Researcher: A tyrosine on a strand, with two helix-borne tryptophans nearby, marks this site on a Knr4/Smi1-like domain-containing protein.

The target is: MPDRLTEVLAVLGPGEHRFADAAAWAELEAGLGMALPADFKAVVDAHAPIRINHHLSLHHPATDRWNLGKWIRETARAWADVDFDEEEWENPEEDPRTALGLSEVTFGTAGGLIPIAGTDRGKYVFLAPLPDDDSNDGDSDDRNGDDPGLRLCVVDQDVCWYEYRMSFTEWLHRYLAGEDMGGPNSSAFYPGPVDLQYLPMSRDGRPAAWSGPDR

The starting 72-residue minibinder is: MSFAERIVEDARRDPELRRMLEGMGLKPENVAKRKLIFWYLQYTQGLFNLSDPENRRKYDLIRALDERVRRR

A model of the two together, with the target as the first chain:
Amino acid sequence: MPDRLTEVLAVLGPGEHRFADAAAWAELEAGLGMALPADFKAVVDAHAPIRINHHLSLHHPATDRWNLGKWIRETARAWADVDFDEEEWENPEEDPRTALGLSEVTFGTAGGLIPIAGTDRGKYVFLAPLPDDDSNDGDSDDRNGDDPGLRLCVVDQDVCWYEYRMSFTEWLHRYLAGEDMGGPNSSAFYPGPVDLQYLPMSRDGRPAAWSGPDR
Amino acid sequence: MSFAERIVEDARRDPELRRMLEGMGLKPENVAKRKLIFWYLQYTQGLFNLSDPENRRKYDLIRALDERVRRR
């Protein structure tokens, strides 16, 4: 799937690359057991840690605050307490196995859901493996490029899962254009114009328009 | 025992706690555990929008429950 890195950076600007750090990425990827998509890493290196439209937060693997590796581990640890076989589902789409077409769901390591962003409305954006029955039959040769064999998904506060079969920068490009990228009617929570805020590196700093509690 | 497991267990013996959970759409016997896990994660990560009334209600609930657990 094509990425939209150029278009995203045209909207957000080229970025100051304040914390870009190849060793931090290598350490994170080694701990995950997988490479992360190049377009995601490029946006994060250019801009993160940031909040977009007072809503979407991107963390960075090299920073003490808003650390992506810590975010992934904390999120995975929490979800490890959910026993999907013992849950009672009011809606089949609340079960990520059904919603995402996966026989097993794990978090925070290769083969599982990797949280990469959060929102001020408690939605989490994940990199997800492709569905079990949606094999990449381009055996090795087709996968030698930049295609990581991944998609995105979003979970909302009611534990409903939404699939987006696209690159991170395609997802973000549509998000910046005001499309519903966190489930139905979600664009109501990130109205334009596009706004970027640096997340504060100290507890005393605040984004000017941040309405949630200070971190 | 996790935060969610403590709350679900306590709600079996505390009608006021059970009523509080049910008022938020949390059924201790089947729905509350995953939503309590998820909302507690949001609470610890600072992802509630306190200007939003529904988020404020969830935040206030989780903060109150966290205080109960810490007092034990």
């Amino acid at each position: 799937m094509p990425d939209r890195l150029t278009e995203v950076l045209a909207v957000l600007g080229p970025g100051e690359h304040r914390f870009a750090d190849a060793a931090a990425w290598a350490e994170l990827e080694a701990g995950l057991g997988m490479a992360l998509p190049a377009d995601f890493k490029a946006v994060v290196d250019a801009h993160a840690p940031i909040r977009i439209n007072h809503h979407l937060s991107l963390h960075h693997p090299a920073t003490d605050r808003w650390n992506l590796g810590k975010w992934i581990r904390e999120t995975a640890r929490a979800w490890a307490d959910v026993d999907f076989d013992e849950e009672e589902w009011e809606n089949p789409e609340e079960d990520p196995r059904t919603a995402l077409g996966l026989s097993e769901v794990t978090f925070g390591t290769a083969g599982g859901l990797i949280p990469i962003a959060g929102t001020d409305r408690g939605k989490y954006v994940f990199l997800a493996p492709l569905p079990d029955d949606d094999s990449n039959d381009g055996d090795s040769d087709d996968r030698n490029g930049d295609d990581p064999g991944l998609r995105l998904c979003v979970v909302d506060q009611d534990v409903c899962w939404y699939e987006y079969r696209m690159s991170f920068t395609e997802w973000l490009h549509r998000y910046l254009a005001g499309e519903d990228m966190g489930g139905p009617n979600s664009s109501a929570f990130y109205p334009g114009p596009v706004d970027l805020q640096y997340l504060p590196m100290s507890r005393d700093g605040r984004p000017a328009a941040w309405s949630g509690p200070d971190r | 025992m996790s935060f969610a497991e403590r709350i679900v267990e306590d709600a079996r013996r505390d009608p006021e706690l059970r009523r509080m959970l049910e008022g938020m759409g949390l059924k201790p016997e089947n729905v509350a555990k995953r939503k309590l896990i998820f909302w507690y994660l949001q609470y610890t990560q600072g992802l509630f929008n306190l200007s939003d009334p529904e988020n404020r209600r969830k935040y206030d609930l989780i903060r109150a429950l966290d205080e109960r657990v810490r007092r034990r």

How do they meet?

Modeller: The binder's third helix lies across that tyrosine, target Y124, and the tryptophans W71 and W79, with acidic target residues around the rim. All structures and binding effects here are computed, not measured.

Researcher: Does T44R+F48M make the binder weaker?

Modeller: No, it is predicted to be stronger and becomes the running best. On helix 3, R44 grazes target E74 and P213, where threonine had no lasting contact. In the following loop, F48 only brushed target Q157, while M48 makes a backbone hydrogen bond to target S211. This mutant cannot separate their contributions.

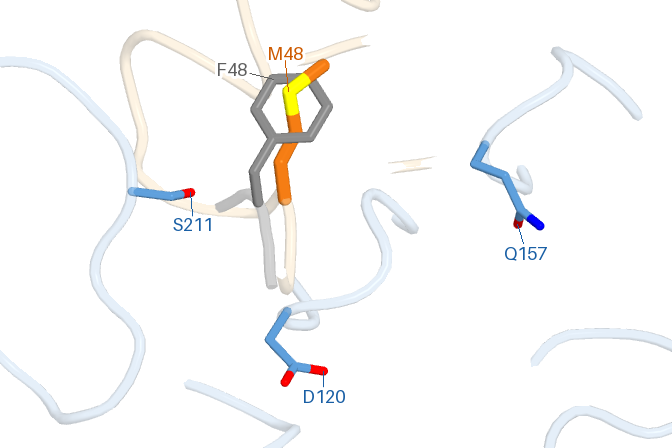
F48M near target D120, Q157 and S211, with the old side chain gray, the new one orange and target residues blue. Dashes in these pictures mark polar contacts in a single prediction; the text follows the consensus of the predictions, so the two can differ.

Researcher: Is the reversal, M48F, tolerated without loss of affinity?

Modeller: No, predicted affinity falls. The bond to target S211 goes, and the ring only skims D120 and Q157. Since that bond uses the backbone, methionine may help indirectly, by positioning the loop.

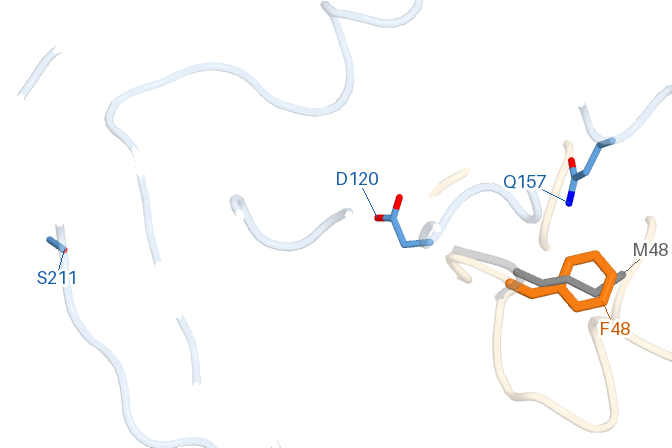
M48F with target D120, Q157 and S211.

Researcher: Is F38Y+L47A+M48Y a gain or a loss?

Modeller: Seemingly a large loss in modelled binding. On helix 3, Y38 stays among target W79, Y124 and V155 and adds hydrogen bonds to the target backbone. But in the loop, A47 gives up leucine's packing against target T119 and Y124, and Y48 loses the S211 bond. Any of the three could be responsible.

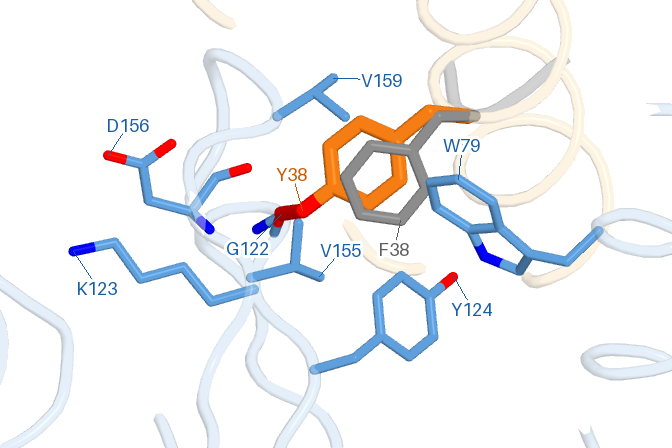
F38Y with target W79, G122, Y124, V155 and D156.

Researcher: Is binding diminished in N49A?

Modeller: Yes, the prediction is diminished binding. This loop residue keeps its backbone bond to target D120, but alanine cannot supply the side-chain hydrogen bond and no longer rests against target R121. The amide probably helps anchor the loop.

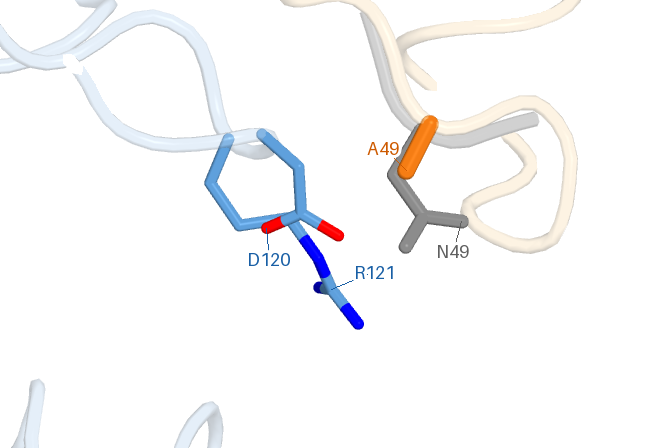
N49A with target D120 and R121.

Researcher: Does R34Y+I37M+L41K make a weaker binder?

Modeller: Yes, far weaker in the prediction, with no reliable placement on the target. All three sit on helix 3: R34 paired with target E87 and E94, I37 lay against A78 and V82, and L41 against T75, A78 and Y124. Burying lysine's charge could be costly, but the new contacts are unknown.

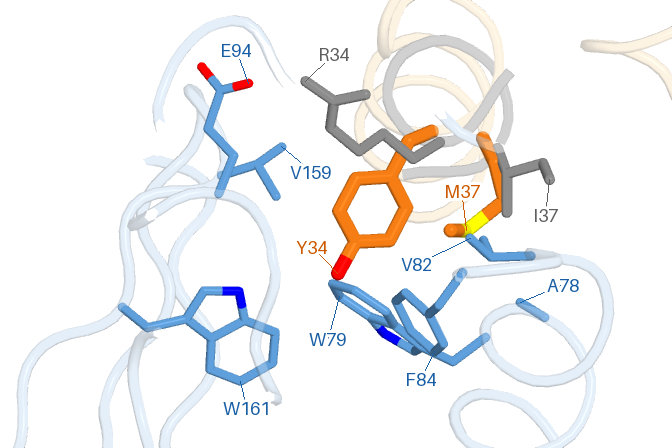
R34Y and I37M with target A78, W79, V82 and E94.

Researcher: Is L47M tolerated?

Modeller: Yes, with predicted affinity about unchanged, so the running best stays. Methionine keeps leucine's contacts with target T119 and Y124 and its backbone bond to G122, and also reaches G118. Either nonpolar chain appears to fit.

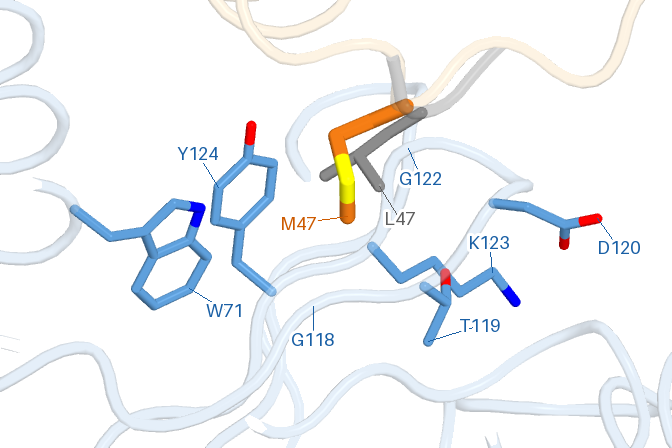
L47M with target G118, T119, G122 and Y124.

Researcher: Is K33R+K58I a gain or a loss?

Modeller: A predicted loss. On helix 3, R33 lacks the backbone bond K33 made to target E87. On helix 4, I58 trades a salt bridge with target D158 for contact with Q157. Binder L47 also slips from its site, so the cost may be spread out.

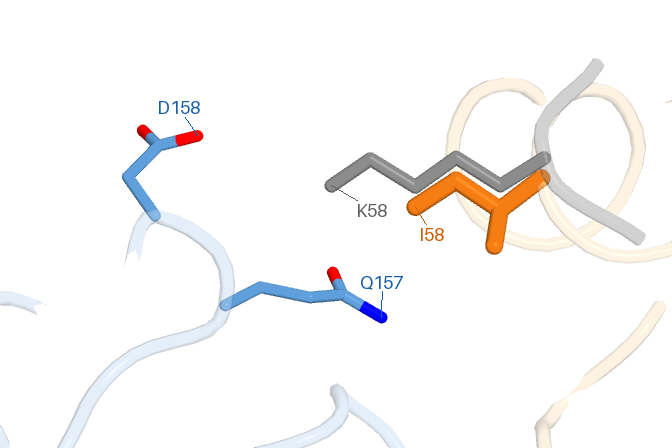
K58I with target Q157 and D158.

Researcher: Does R44S+Y59E diminish binding?

Modeller: Yes, computed binding is diminished. R44 was close to target E74, and binder Y59, on helix 4, leaned on target S211; neither replacement holds a contact. Binder Q45 also lets go of E74. Making the binder more negative may suit this acidic surface poorly.

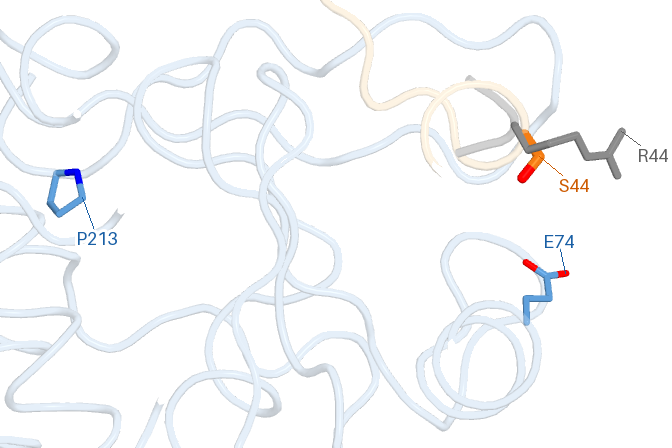
R44S with target E74 and P213.

Researcher: Does F38E+M48N weaken the binder?

Modeller: Yes, it is expected to bind more weakly. E38 keeps most of phenylalanine's neighbours but loses target V155, and puts a charge in a largely nonpolar pocket. N48 loses the bond to target S211. Both are plausible costs.

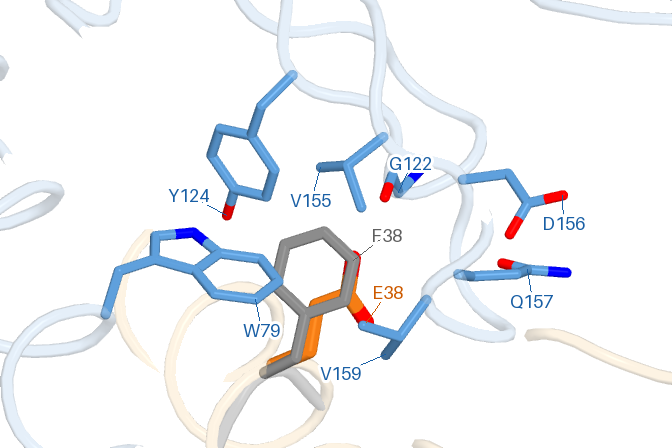
F38E with target W79, Y124, V155 and V159.

Researcher: Is F38Y+L47K+N49S tolerated?

Modeller: No, predicted affinity drops sharply. Y38 adds hydrogen bonds to the backbone of target G122 and V155, but K47 leaves target Y124, and S49 loses the side-chain bond to D120 and contact with R121. The losses at 49 echo those in N49A.

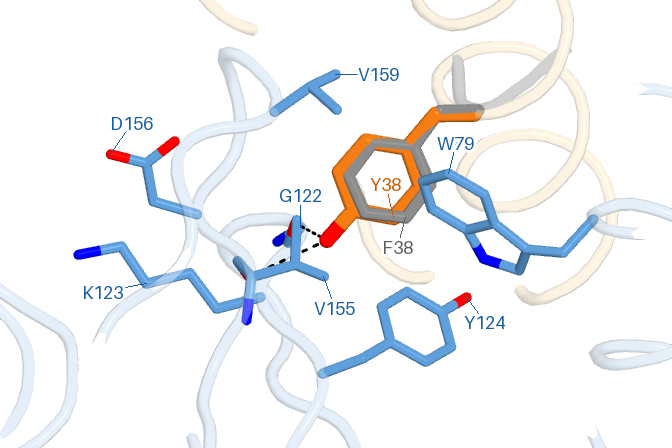
F38Y with target W79, G122, Y124 and V155.

Researcher: Is F38Y+N55K a gain or a loss?

Modeller: A large predicted loss. Here Y38 loses target W79, Y124 and V155. On helix 4, N55 only grazed target D120 and R121, and K55 holds nothing. Every tyrosine mutant at 38 so far fares badly, suggesting the hydroxyl fits poorly, though it never comes alone.

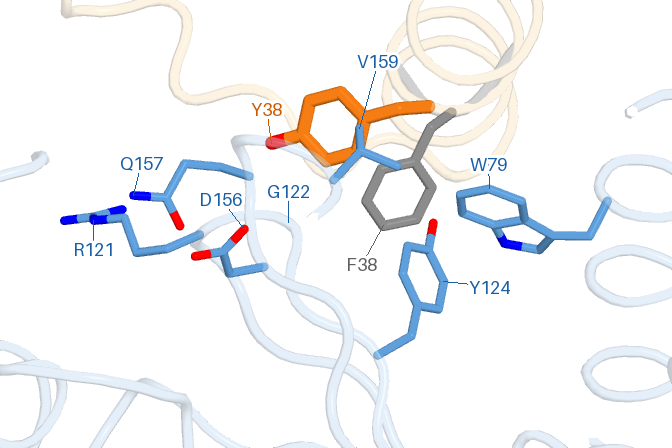
F38Y with target W79, G122, Y124, Q157 and V159.

Researcher: Is binding diminished in K35L+F38T?

Modeller: Yes, greatly, in the model. On helix 3, L35 lies closer against target D158 than lysine did but cannot complement its charge. T38 retains only target W79, so this short, polar side chain probably leaves the pocket underfilled.

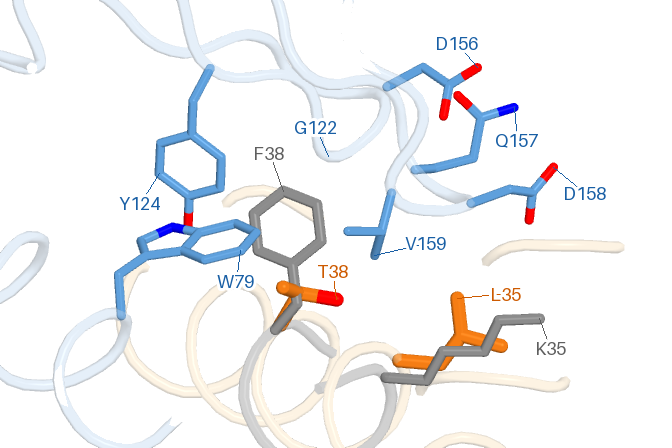
F38T and K35L with target W79, Y124, D158 and V159.

Researcher: Does L41T+Q45H+L50N give a weaker binder?

Modeller: Yes, a far weaker one is predicted. T41 keeps target A78 but loses E74, T75 and Y124. Near the end of helix 3, H45 preserves much of glutamine's network but not its bond to T75. In the loop, N50 lacks leucine's contact with target S211. Lost nonpolar packing is a likely cause.

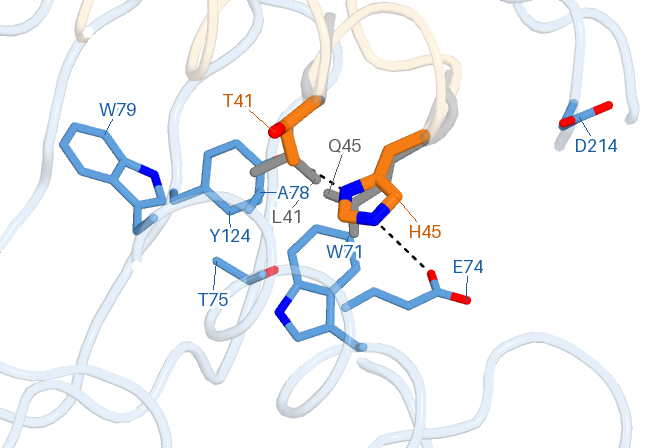
Q45H and L41T with target W71, E74, T75, A78 and Y124.

Researcher: Is R34Y tolerated by itself?

Modeller: Yes, computed affinity is about the same, and it is not carried forward. Tyrosine gives up the salt bridges to target E87 and E94, but still lies against V82, W89 and V159 and hydrogen-bonds to E94. Binder K35 gains a salt bridge to target E90, perhaps compensating. The earlier triple mutant's collapse therefore seems to involve I37M, L41K or both.

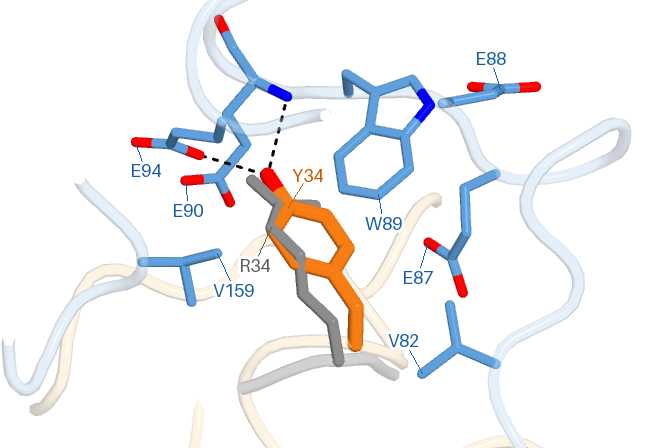
R34Y with target V82, E87, W89, E90 and E94.

Researcher: Is S2G+Q42E a gain or a loss?

Modeller: Seemingly a large loss of predicted binding. Near the N-terminus, G2 has less contact with target D81 than serine did. On helix 3, E42 keeps glutamine's contacts with target G122, so these explain little. Repulsion may matter: E42 adds charge near acidic target loops, and binder E5 now approaches D81.

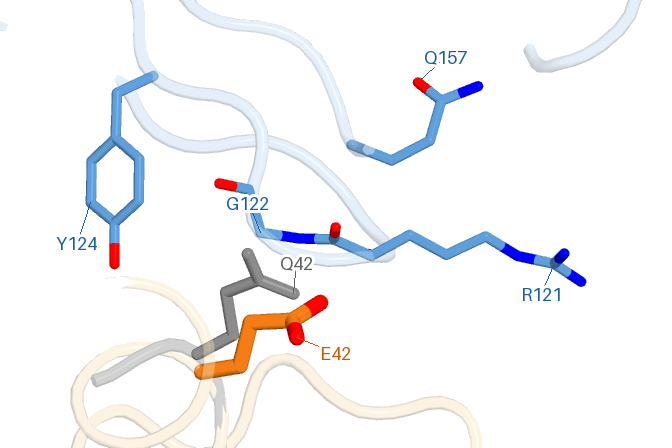
Q42E with target R121, G122, Y124 and Q157.

Researcher: Does M48A diminish binding?

Modeller: Yes, predicted binding is greatly diminished. The bond to target S211 disappears, and neighbouring binder L47 loses target T119, G122 and Y124. This supports the idea that methionine holds the loop in a useful shape.

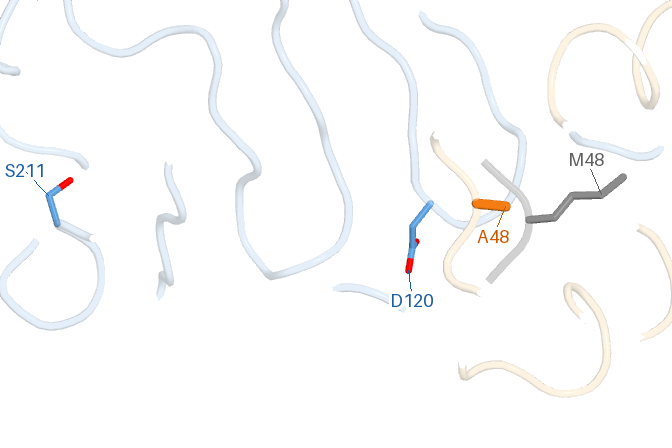
M48A with target D120 and S211.

Researcher: Does V31K+F38L+L47M make the binder weaker?

Modeller: No, it is predicted to be stronger and becomes the running best. On helix 3, K31 holds no lasting contact, like valine before it, though its charge may suit the acidic rim. L38 touches less than phenylalanine, just target W79 and V82, while M47 spreads over G118, T119, G122 and Y124. L47M alone was neutral, so the other substitutions or the combination probably matter, but the contacts do not say how.

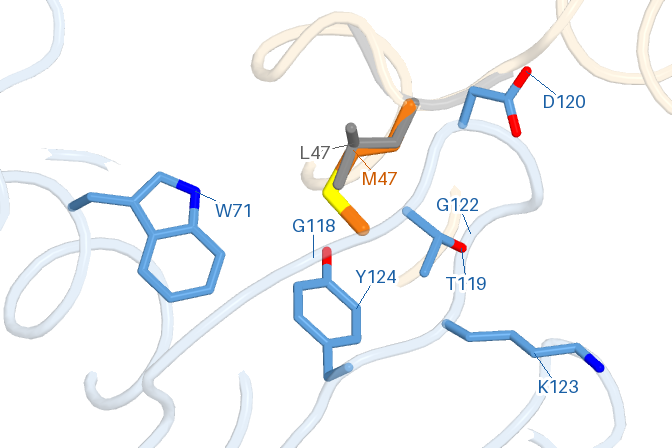
L47M with target G118, T119, G122 and Y124.

Researcher: Is Q45E tolerated without loss of affinity?

Modeller: Yes, and predicted affinity even improves, so it is carried forward. Glutamine's hydrogen bonds to target E74, T75 and Y124 go, and E45 lies against target H59 and W71. The whole binder shifts, with its S2 engaging target D81. The gain may come from this new seating more than from any one contact.

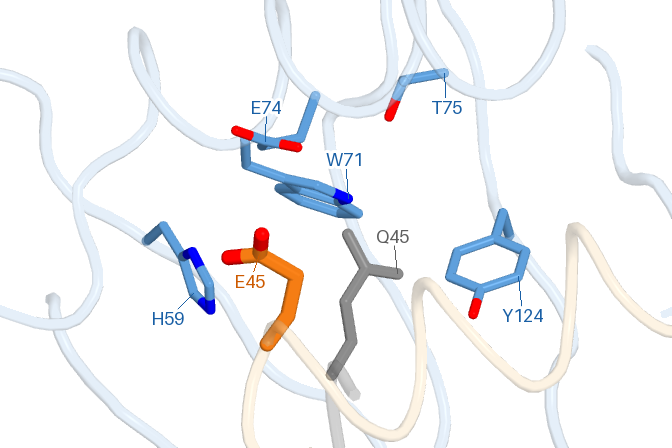
Q45E with target H59, W71, E74, T75 and Y124.

Researcher: Which design is best overall?

Modeller: That last mutant, V31K+F38L+T44R+Q45E+L47M+F48M relative to the start. It is predicted to bind far better than the starting design, with a confidently modelled interface.

Its sequence is: MSFAERIVEDARRDPELRRMLEGMGLKPENKAKRKLILWYLQYREGMMNLSDPENRRKYDLIRALDERVRRR

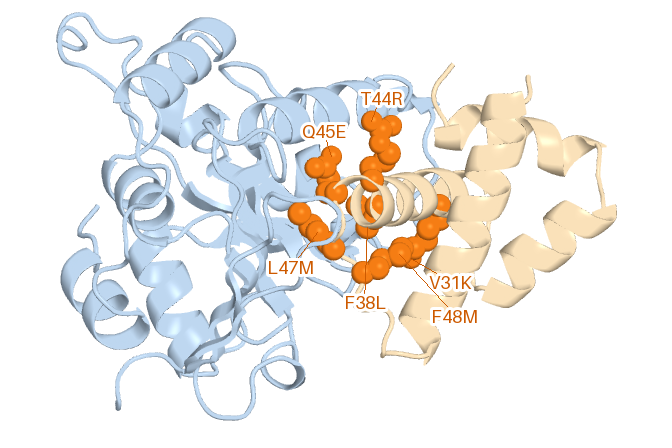
The final complex, with the target pale blue, the binder pale orange and side chains that differ from the start as orange spheres.

Researcher: What does this target want from a binder?

Modeller: The predictions favor a nonpolar face on helix 3, with binder I37, L38 and L41 covering target A78, W79, Y124 and V159. Positive side chains surround it in the final pose: K31, K33 and R34 pair with the acidic patch of target E87, E90 and E94, K35 with D158, and R44 with E74. Tyrosine can also serve at 34, at least in the earlier pose.

Beyond that face, they favor glutamate at 45 beside target H59 and W71, methionine or leucine at 47, methionine at 48, and asparagine at 49 against target D120.

The clearest things to avoid are alanine or phenylalanine at 48 and alanine at 49. Polar or charged residues at 38 and 41, alanine or lysine at 47, and glutamate at 42 also look unfavorable, though that evidence comes only from combined substitutions.